# Mutating a minibinder against a bacterial polymer-forming cytoskeletal protein

The binder covers a stretch of short strands and loops near the N-terminus of its target, a bacterial polymer-forming cytoskeletal protein. This surface mixes hydrophobic side chains with exposed backbone groups that can form hydrogen bonds.

Target sequence: MKKPKDEINAFLGKDTEFEGKFSFTGAVRIDGKLSGEIFSNGTLIVGESAIIKSQIHVAEMIISGEVHGDIFAEKKIEITVPGKLFGNIQTPKLVLEEGVIFEGNCKMKDLKEEKKKDPDLSPKKTEGLSILK

Starting binder, 82 residues: SMEMNLAAEKDKKGNITYFKAVVRMEEGGEEKEVVPQVRGNLSDIDQVIQFMLVTMKGQLPSLDEEEARRMMKEFLEKVRNQ

Modelled complex:
Amino acid sequence: MKKPKDEINAFLGKDTEFEGKFSFTGAVRIDGKLSGEIFSNGTLIVGESAIIKSQIHVAEMIISGEVHGDIFAEKKIEITVPGKLFGNIQTPKLVLEEGVIFEGNCKMKDLKEEKKKDPDLSPKKTEGLSILK
Amino acid sequence: SMEMNLAAEKDKKGNITYFKAVVRMEEGGEEKEVVPQVRGNLSDIDQVIQFMLVTMKGQLPSLDEEEARRMMKEFLEKVRNQ
Repeated sequence: MKKPKDEINAFLGKDTEFEGKFSFTGAVRIDGKLSGEIFSNGTLIVGESAIIKSQIHVAEMIISGEVHGDIFAEKKIEITVPGKLFGNIQTPKLVLEEGVIFEGNCKMKDLKEEKKKDPDLSPKKTEGLSILK
Repeated sequence: SMEMNLAAEKDKKGNITYFKAVVRMEEGGEEKEVVPQVRGNLSDIDQVIQFMLVTMKGQLPSLDEEEARRMMKEFLEKVRNQ
């Protein structure tokens, strides 16, 4: 039996903006603006004031703010008022509160590793050398 | 191992409104660079530092979090007091 979710690992406050790749474990709450990529095996909580423009891979996501982009959630996506989601999602469980906005496609099939796309430039042997110049 | 360069900006009232870190270190035999930055209301520097650390560690698994936190905290405290 698992204890939650009440332990916020990090918080991006209202009137704060982050740009870039954001990776985390545990639960993170965002009330500000974030653009780029989000990757986690944990929970992303998007507050009412948040605006997120990102490709997102998480385990769970709770959306009360505005999100643009594609979401892969391994366990669940929940959208609560006044949440707005614009983009495509893949998750085995989608919960929509009455009055939210979701515009896009939803796939609720088996979540296998090959469905997670990770734009990767990990150190393969081919890196470095072609740099040139 | 880790090289970290820090920069910040203040508004006219002396509040920090921008914080940037450039982190370079070797990860898996390759030299990598991560450049997280935040802008806006950064009055809660511990929360800002934690947010920066989380994204740094996510991209640099070998990061010494204690050292990085100390460096950012010392820097932001110094900037706040100038």

The binder's fourth strand and the following loop run alongside target D15 to F18, while its helix lies across target N9 to L12 and F18 to F24. All structures and binding outcomes here are computed estimates, and none has been measured. Each round mutates the parent sequence, meaning the best design so far.

## Round 1: Q to E at position 37, F to V at position 51

Would these mutations disrupt binding to the target? Yes, predicted binding is severely disrupted. In the parent, strand residue Q37 only grazes target E17 to E19, while helix residue F51 nestles among target F11, L12, F18 and F22. The variant cannot be placed reliably. Valine may leave that hydrophobic patch underfilled, though the mutations' effects cannot be separated.

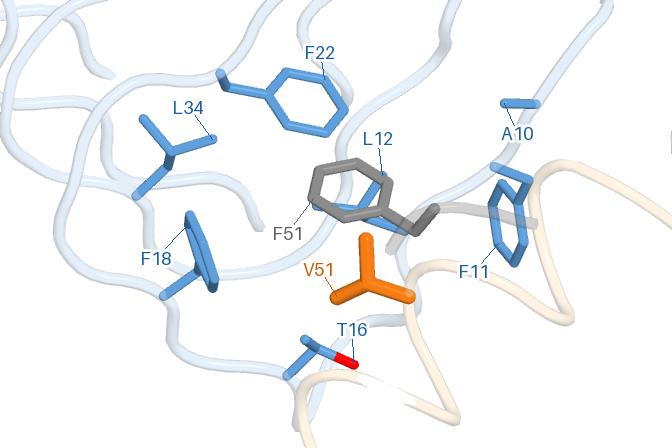
F to V at position 51 near target F11, L12, F18 and F22, with the old side chain gray, the new one orange and target residues blue. These views use one predicted model apiece and draw its polar contacts as dashes; the description keeps to bonds found in a majority of the models.

## Round 2: E to A at position 30, Q to H at position 37

I need a binder at least as good as the parent. Does this variant clear that bar? No, it is predicted to fall short. Position 30, in the third strand, makes no lasting target contact either way. H37 brushes only target F18, where glutamine also brushed E17 and E19. Such faint contacts do not explain the loss.

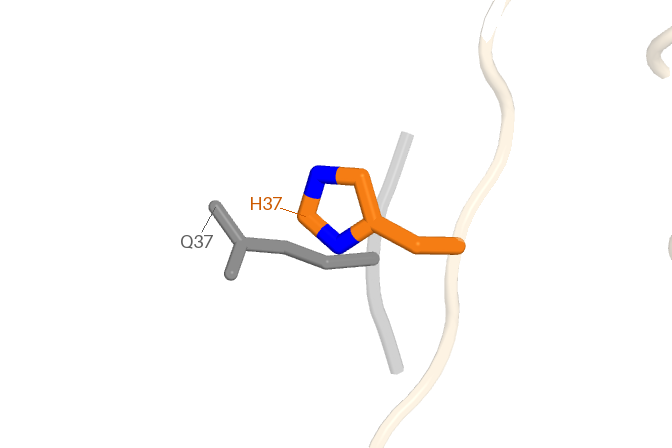
Q to H at position 37, with no target residue close enough to draw.

## Round 3: N to P at position 41, F to Y at position 51

After these mutations, does the binder hold the target more or less avidly? Far less avidly, the prediction suggests, and no dependable complex emerges. The backbone of loop residue N41 hydrogen-bonds to target D15 and T16, but proline has no backbone NH to donate. Tyrosine adds a hydroxyl to a hydrophobic contact. Either could be responsible.

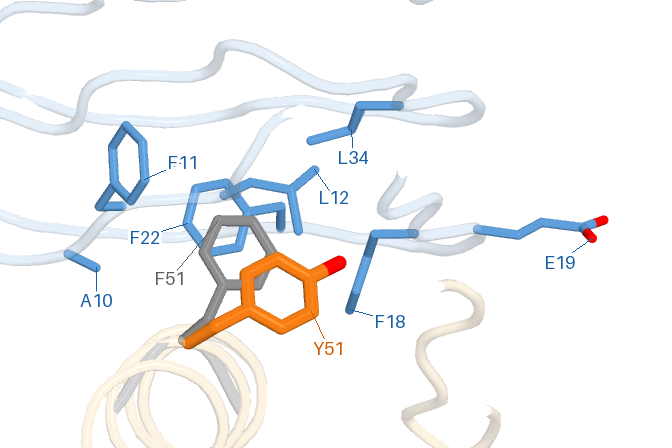
F to Y at position 51, laid onto the parent's pose near target F11, L12, F18 and F22.

## Round 4: R to E at position 39

Would this mutation disrupt binding? Yes, modelled binding drops sharply, leaving the binder's placement uncertain. Strand residue R39 pairs backbone to backbone with target E17. Glutamate could in principle keep that bond, so repulsion between neighboring negative charges is a plausible cause.

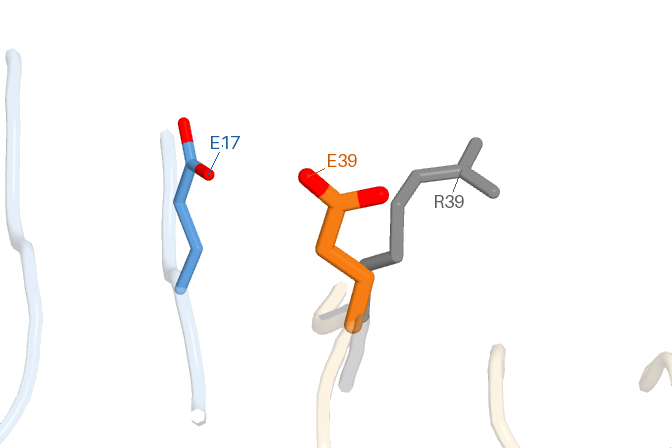
R to E at position 39, laid onto the parent's pose beside target E17.

## Round 5: E to S at position 30, T to I at position 55

Does this variant at least match the parent? No, its predicted binding is weaker, with no trustworthy bound arrangement. Binder E30 lies away from the interface, but helix residue T55 rests against target F18 and F22 and hydrogen-bonds to the K21 backbone. Isoleucine lacks the hydroxyl for that bond, which may matter, although it is not tested alone.

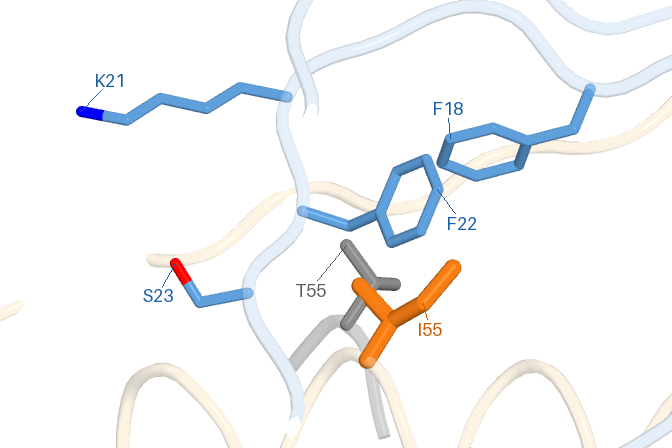
T to I at position 55, near target F18, K21, F22 and S23.

## Round 6: F to L at position 51, T to E at position 55

With these mutations, is binding more or less avid? Much less avid, by prediction, and the docking is unresolved. Leucine gives up the ring that meets the target's phenylalanines. Glutamate puts a charge beside target F18 and F22 and cannot donate a side-chain hydrogen bond as threonine can. Both may contribute.

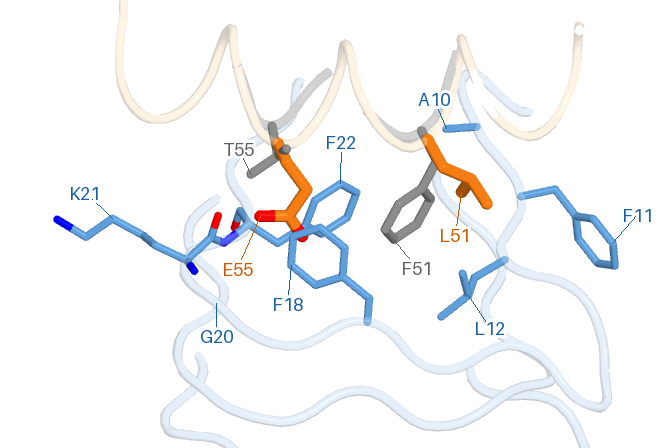
F to L at position 51 and T to E at position 55, laid onto the parent's pose near target F11, F18, K21 and F22.

## Round 7: V to G at position 38

Would this mutation disrupt binding? No, predicted binding looks undisturbed. Strand residue V38 leans on target F18, whereas glycine only skims E17 and F18. The binder also loses the contacts of P36 with target F18, N41 with T16 and F51 with F11. New contacts may compensate: binder L42 meets target T16 and F18, and binder F51 reaches V28. The parent stays.

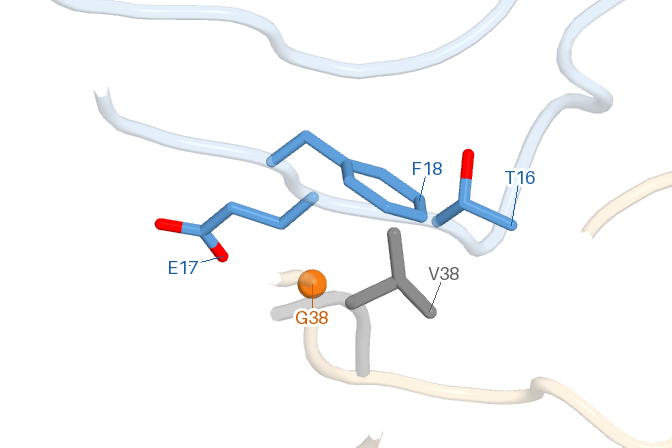
V to G at position 38, near target T16, E17 and F18.

## Round 8: Q to E at position 47

I need binding at least as good as the parent's. Does this variant deliver? Yes, it is predicted to surpass it, and E47 is carried forward. This helix position lies against target F11 both before and after, so the contacts do not explain the gain. Glutamate keeps glutamine's shape, and its charge might suit the target's lysine-rich N-terminus, though no salt bridge is seen.

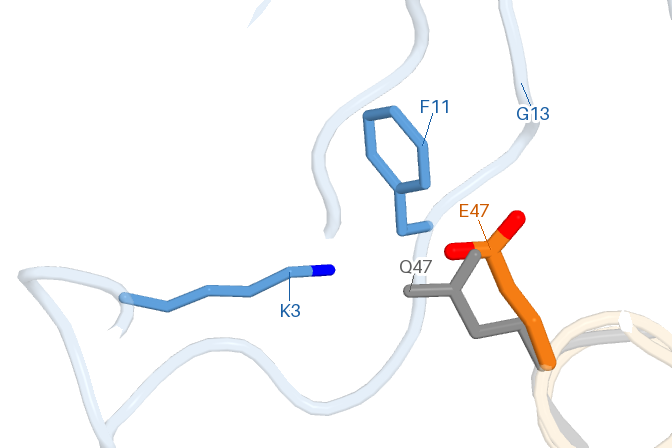
Q to E at position 47, near target K3, F11 and G13.

## Round 9: N to R at position 5

After this mutation, does the binder bind more or less avidly? Apparently neither; computed binding looks unchanged. Position 5, in the first strand, has no persistent target contact with either residue. Binder N41 settles against target D15 without evident benefit, and the parent is kept.

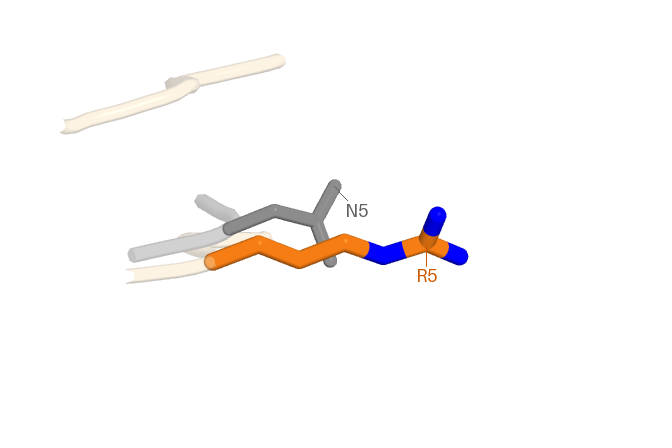
N to R at position 5, with no target residue near enough to draw.

## Round 10: N to A at position 41

Would this mutation disrupt binding? Yes, binding is predicted to weaken. Alanine keeps the backbone pairing with target D15, but the hydrogen bond from the binder's backbone to target T16 disappears. Asparagine may help shape the loop so that this bond can form.

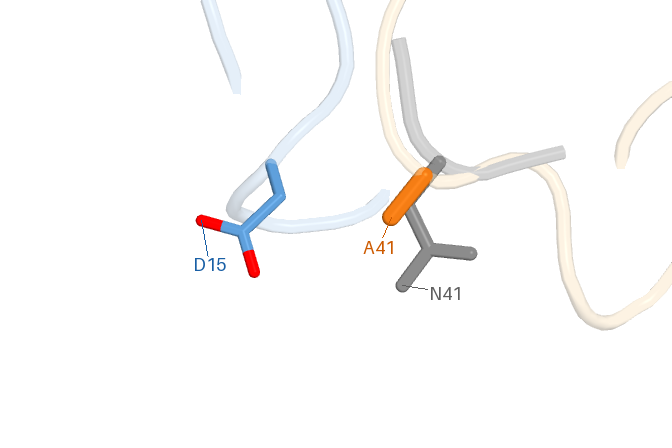
N to A at position 41, beside target D15.

## Round 11: P to R at position 36

Does this variant meet the parent's standard? No, it is predicted to fall far short, without a credible binding mode. P36, in the loop before the fourth strand, sits against target F18. Arginine replaces a compact, rigid ring with a long charged chain, probably a poor fit for this spot.

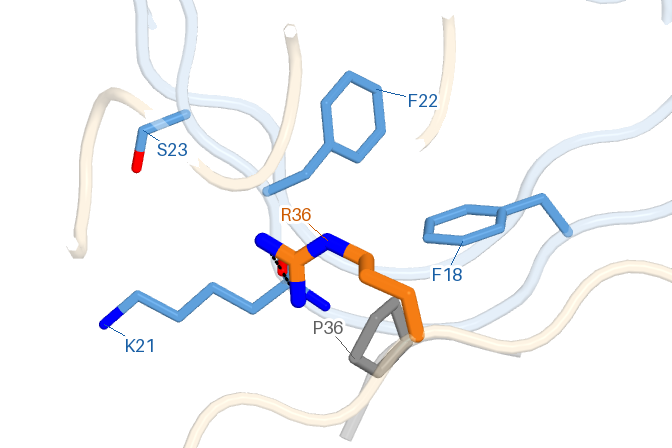
P to R at position 36, near target F18, K21, F22 and S23.

## Round 12: T to H at position 55

Does this mutation make binding more or less avid? Far less avid, according to the prediction. In the current parent, T55 touches target F18 and F22 and hydrogen-bonds to the backbone of K21 and S23. Histidine keeps all of this and also presses on target K21. No lost contact explains the result, though the ring may crowd the site.

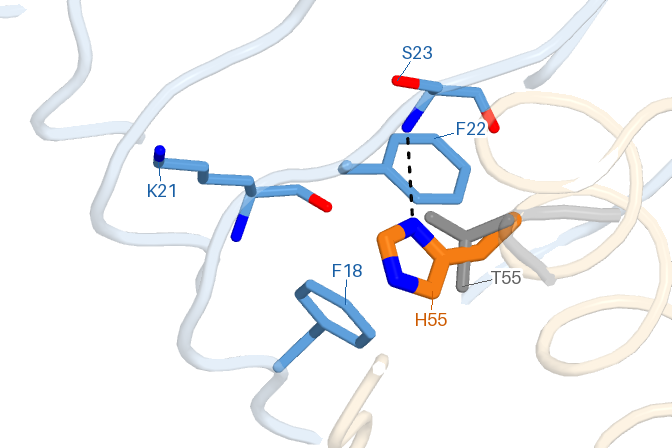
T to H at position 55, near target F18, K21, F22 and S23.

## Round 13: F to Y at position 51

Would this mutation on its own disrupt binding? Yes, predicted binding suffers badly, and the complex becomes uncertain. Binder F51 is surrounded by target A10, F11, L12, F18 and F22. Tyrosine adds only a hydroxyl, which suggests the patch lacks either room or a polar partner for it.

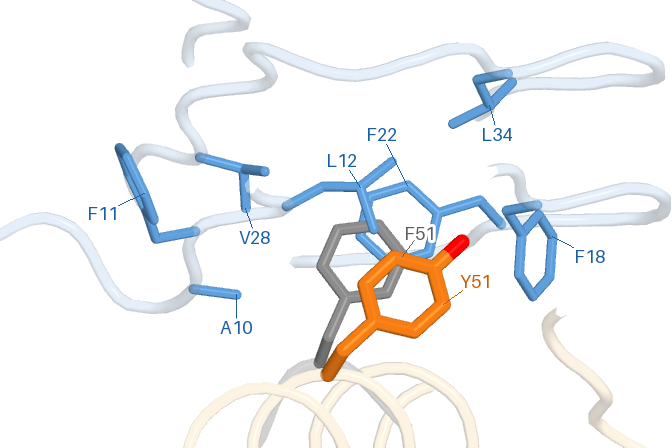
F to Y at position 51, near target A10, F11, L12, F18 and F22.

## Round 14: G to P at position 40, F to Y at position 51

Is this variant at least the parent's equal? No, it is predicted to be far weaker and cannot be positioned with confidence. Loop residue G40 lightly touches target D15, and proline would restrict its backbone. Since Y51 alone already brings a large predicted loss, proline's own effect remains unknown.

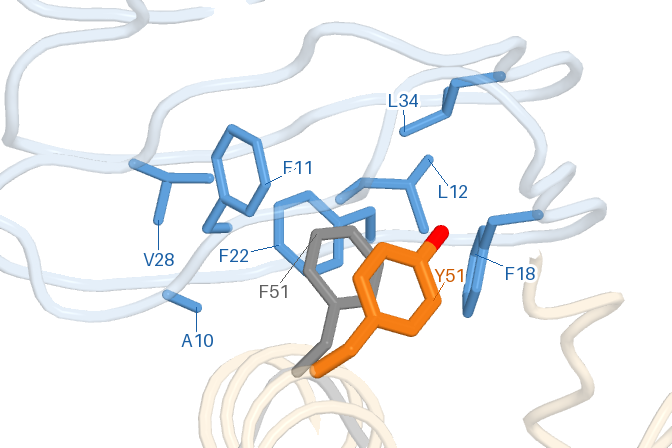
F to Y at position 51, laid onto the parent's pose near target F11, L12, F18 and F22.

## Round 15: N to K at position 41

After this mutation, is the target bound more or less avidly? Less avidly, the model suggests. Like alanine, lysine keeps the backbone pairing with target D15 but loses the bond to T16. Binder L42 gains contact with target T16, yet neither that nor a positive charge near D15 appears to compensate.

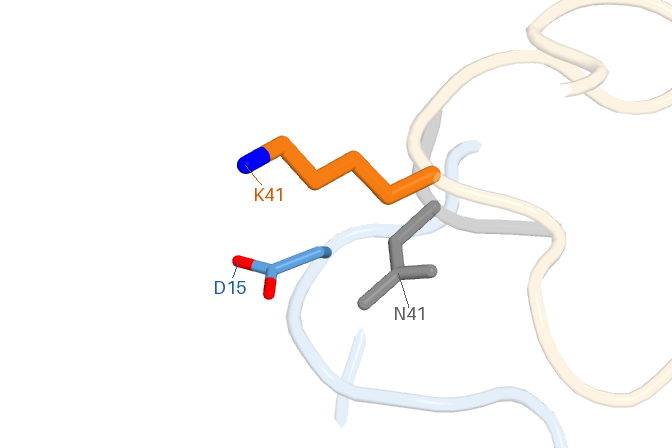
N to K at position 41 beside target D15, with the old binder laid onto the new pose.

## Round 16: V to M at position 38, T to N at position 55

Would these mutations disrupt binding? No, they enhance predicted binding, and both join the parent sequence. M38 contacts target F18 as valine does. N55 keeps the hydrogen bonds to the target K21 and S23 backbone and the contact with F22, but leaves F18. Flexible methionine may fit the ring better while a small amide suits the backbone, but neither can be credited alone.

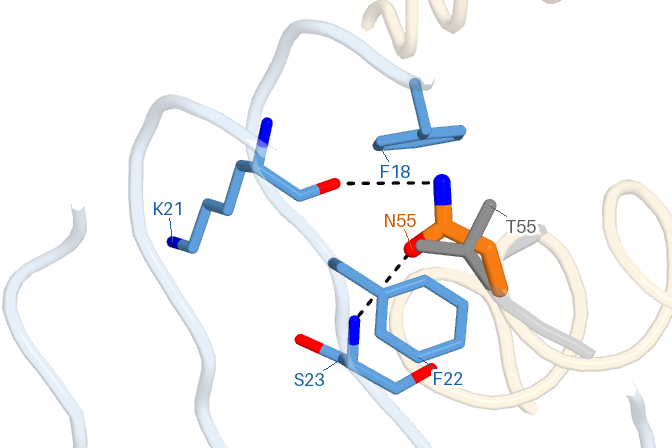
T to N at position 55, near target F18, K21, F22 and S23.

## Round 17: E to F at position 47, Q to M at position 50

I need a binder no weaker than the parent. Does this variant qualify? No, its predicted binding falls far short. F47 touches target L12 as well as F11, and binder F51 reaches target I30. However, helix residue Q50 hydrogen-bonds to the target N9 backbone and rests on A10, whereas methionine merely brushes N9. Losing that bond, the charge at 47, or both may outweigh the added hydrophobic contact.

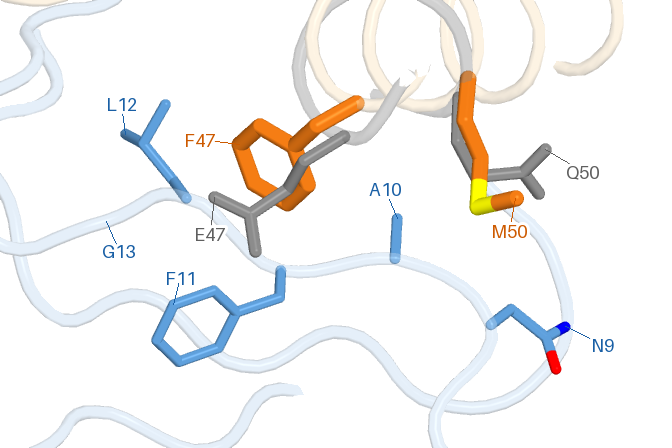
E to F at position 47 and Q to M at position 50, near target N9, A10, F11, L12 and G13.

## Round 18: L to H at position 42

With this mutation, is binding more or less avid? Much less avid, as modelled. Loop residue L42 only grazes target T16. Histidine makes fuller contact, but the bond from binder N41 to T16 is lost, perhaps because the loop shifts. That loss is probably not the whole explanation, since it also occurs in round 7 at no predicted cost.

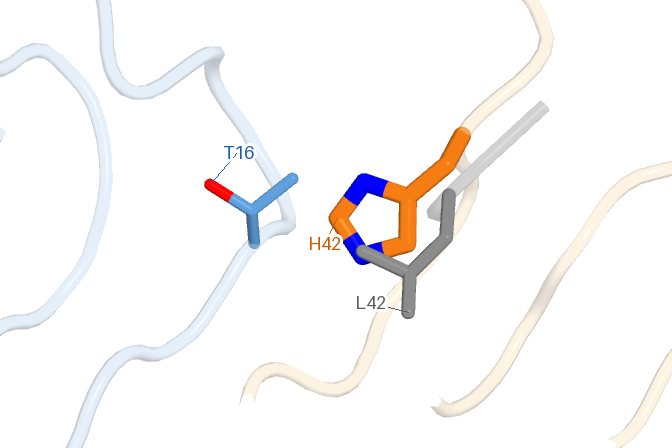
L to H at position 42, beside target T16.

## Round 19: M to K at position 38

Would this mutation disrupt binding? Yes, the predicted loss is large, and no reliable complex is found. Binder M38 lies against target F18, and lysine is similarly long but charged. Because even glycine is tolerated here in an earlier parent, burying a charge seems a likelier problem than losing hydrophobic contact.

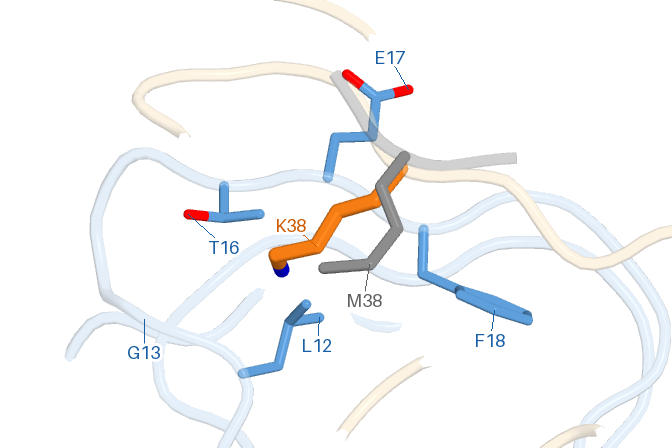
M to K at position 38, laid onto the parent's pose near target L12, T16, E17 and F18.

## The resulting design

The best design comes from round 16 and carries V to M at position 38, Q to E at position 47 and T to N at position 55. Its interface is confidently modelled, and it is predicted to bind far better than the starting design.

Final sequence: SMEMNLAAEKDKKGNITYFKAVVRMEEGGEEKEVVPQMRGNLSDIDEVIQFMLVNMKGQLPSLDEEEARRMMKEFLEKVRNQ

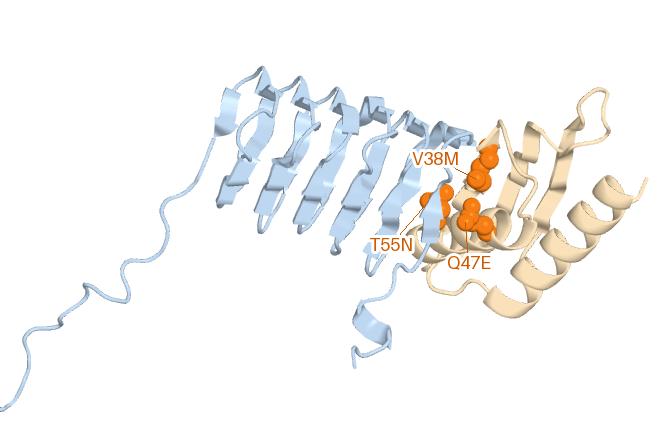
The whole final complex, with the target pale blue, the binder pale orange and side chains that differ from the start as orange spheres.

## What this target wants from a binder

The predictions favor a hydrophobic center with hydrogen bonds around it. Binder F51 fills the patch formed by target A10, F11, L12, F18 and F22, and every variant replacing it fares far worse. Binder P36 and uncharged M38 cover target F18, while V54 meets target N9, A10 and F24.

Along the edge, binder Q37, R39 and N41 pair backbone to backbone with target E19, E17 and D15. Side chains still seem to matter there: arginine is favored over glutamate at 39, and asparagine over alanine or lysine at 41. On the helix, the predictions favor glutamate at 47 and a small hydrogen-bond donor at 55, facing the target K21 and S23 backbone. Binder Q50 and Q59 add bonds to the backbone of target N9 and K21.

The predictions argue against positive charges at 36 or 38, a negative charge at 39, tyrosine at 51, and histidine at 42 or 55. Extra contact alone does not ensure better predicted binding to this surface.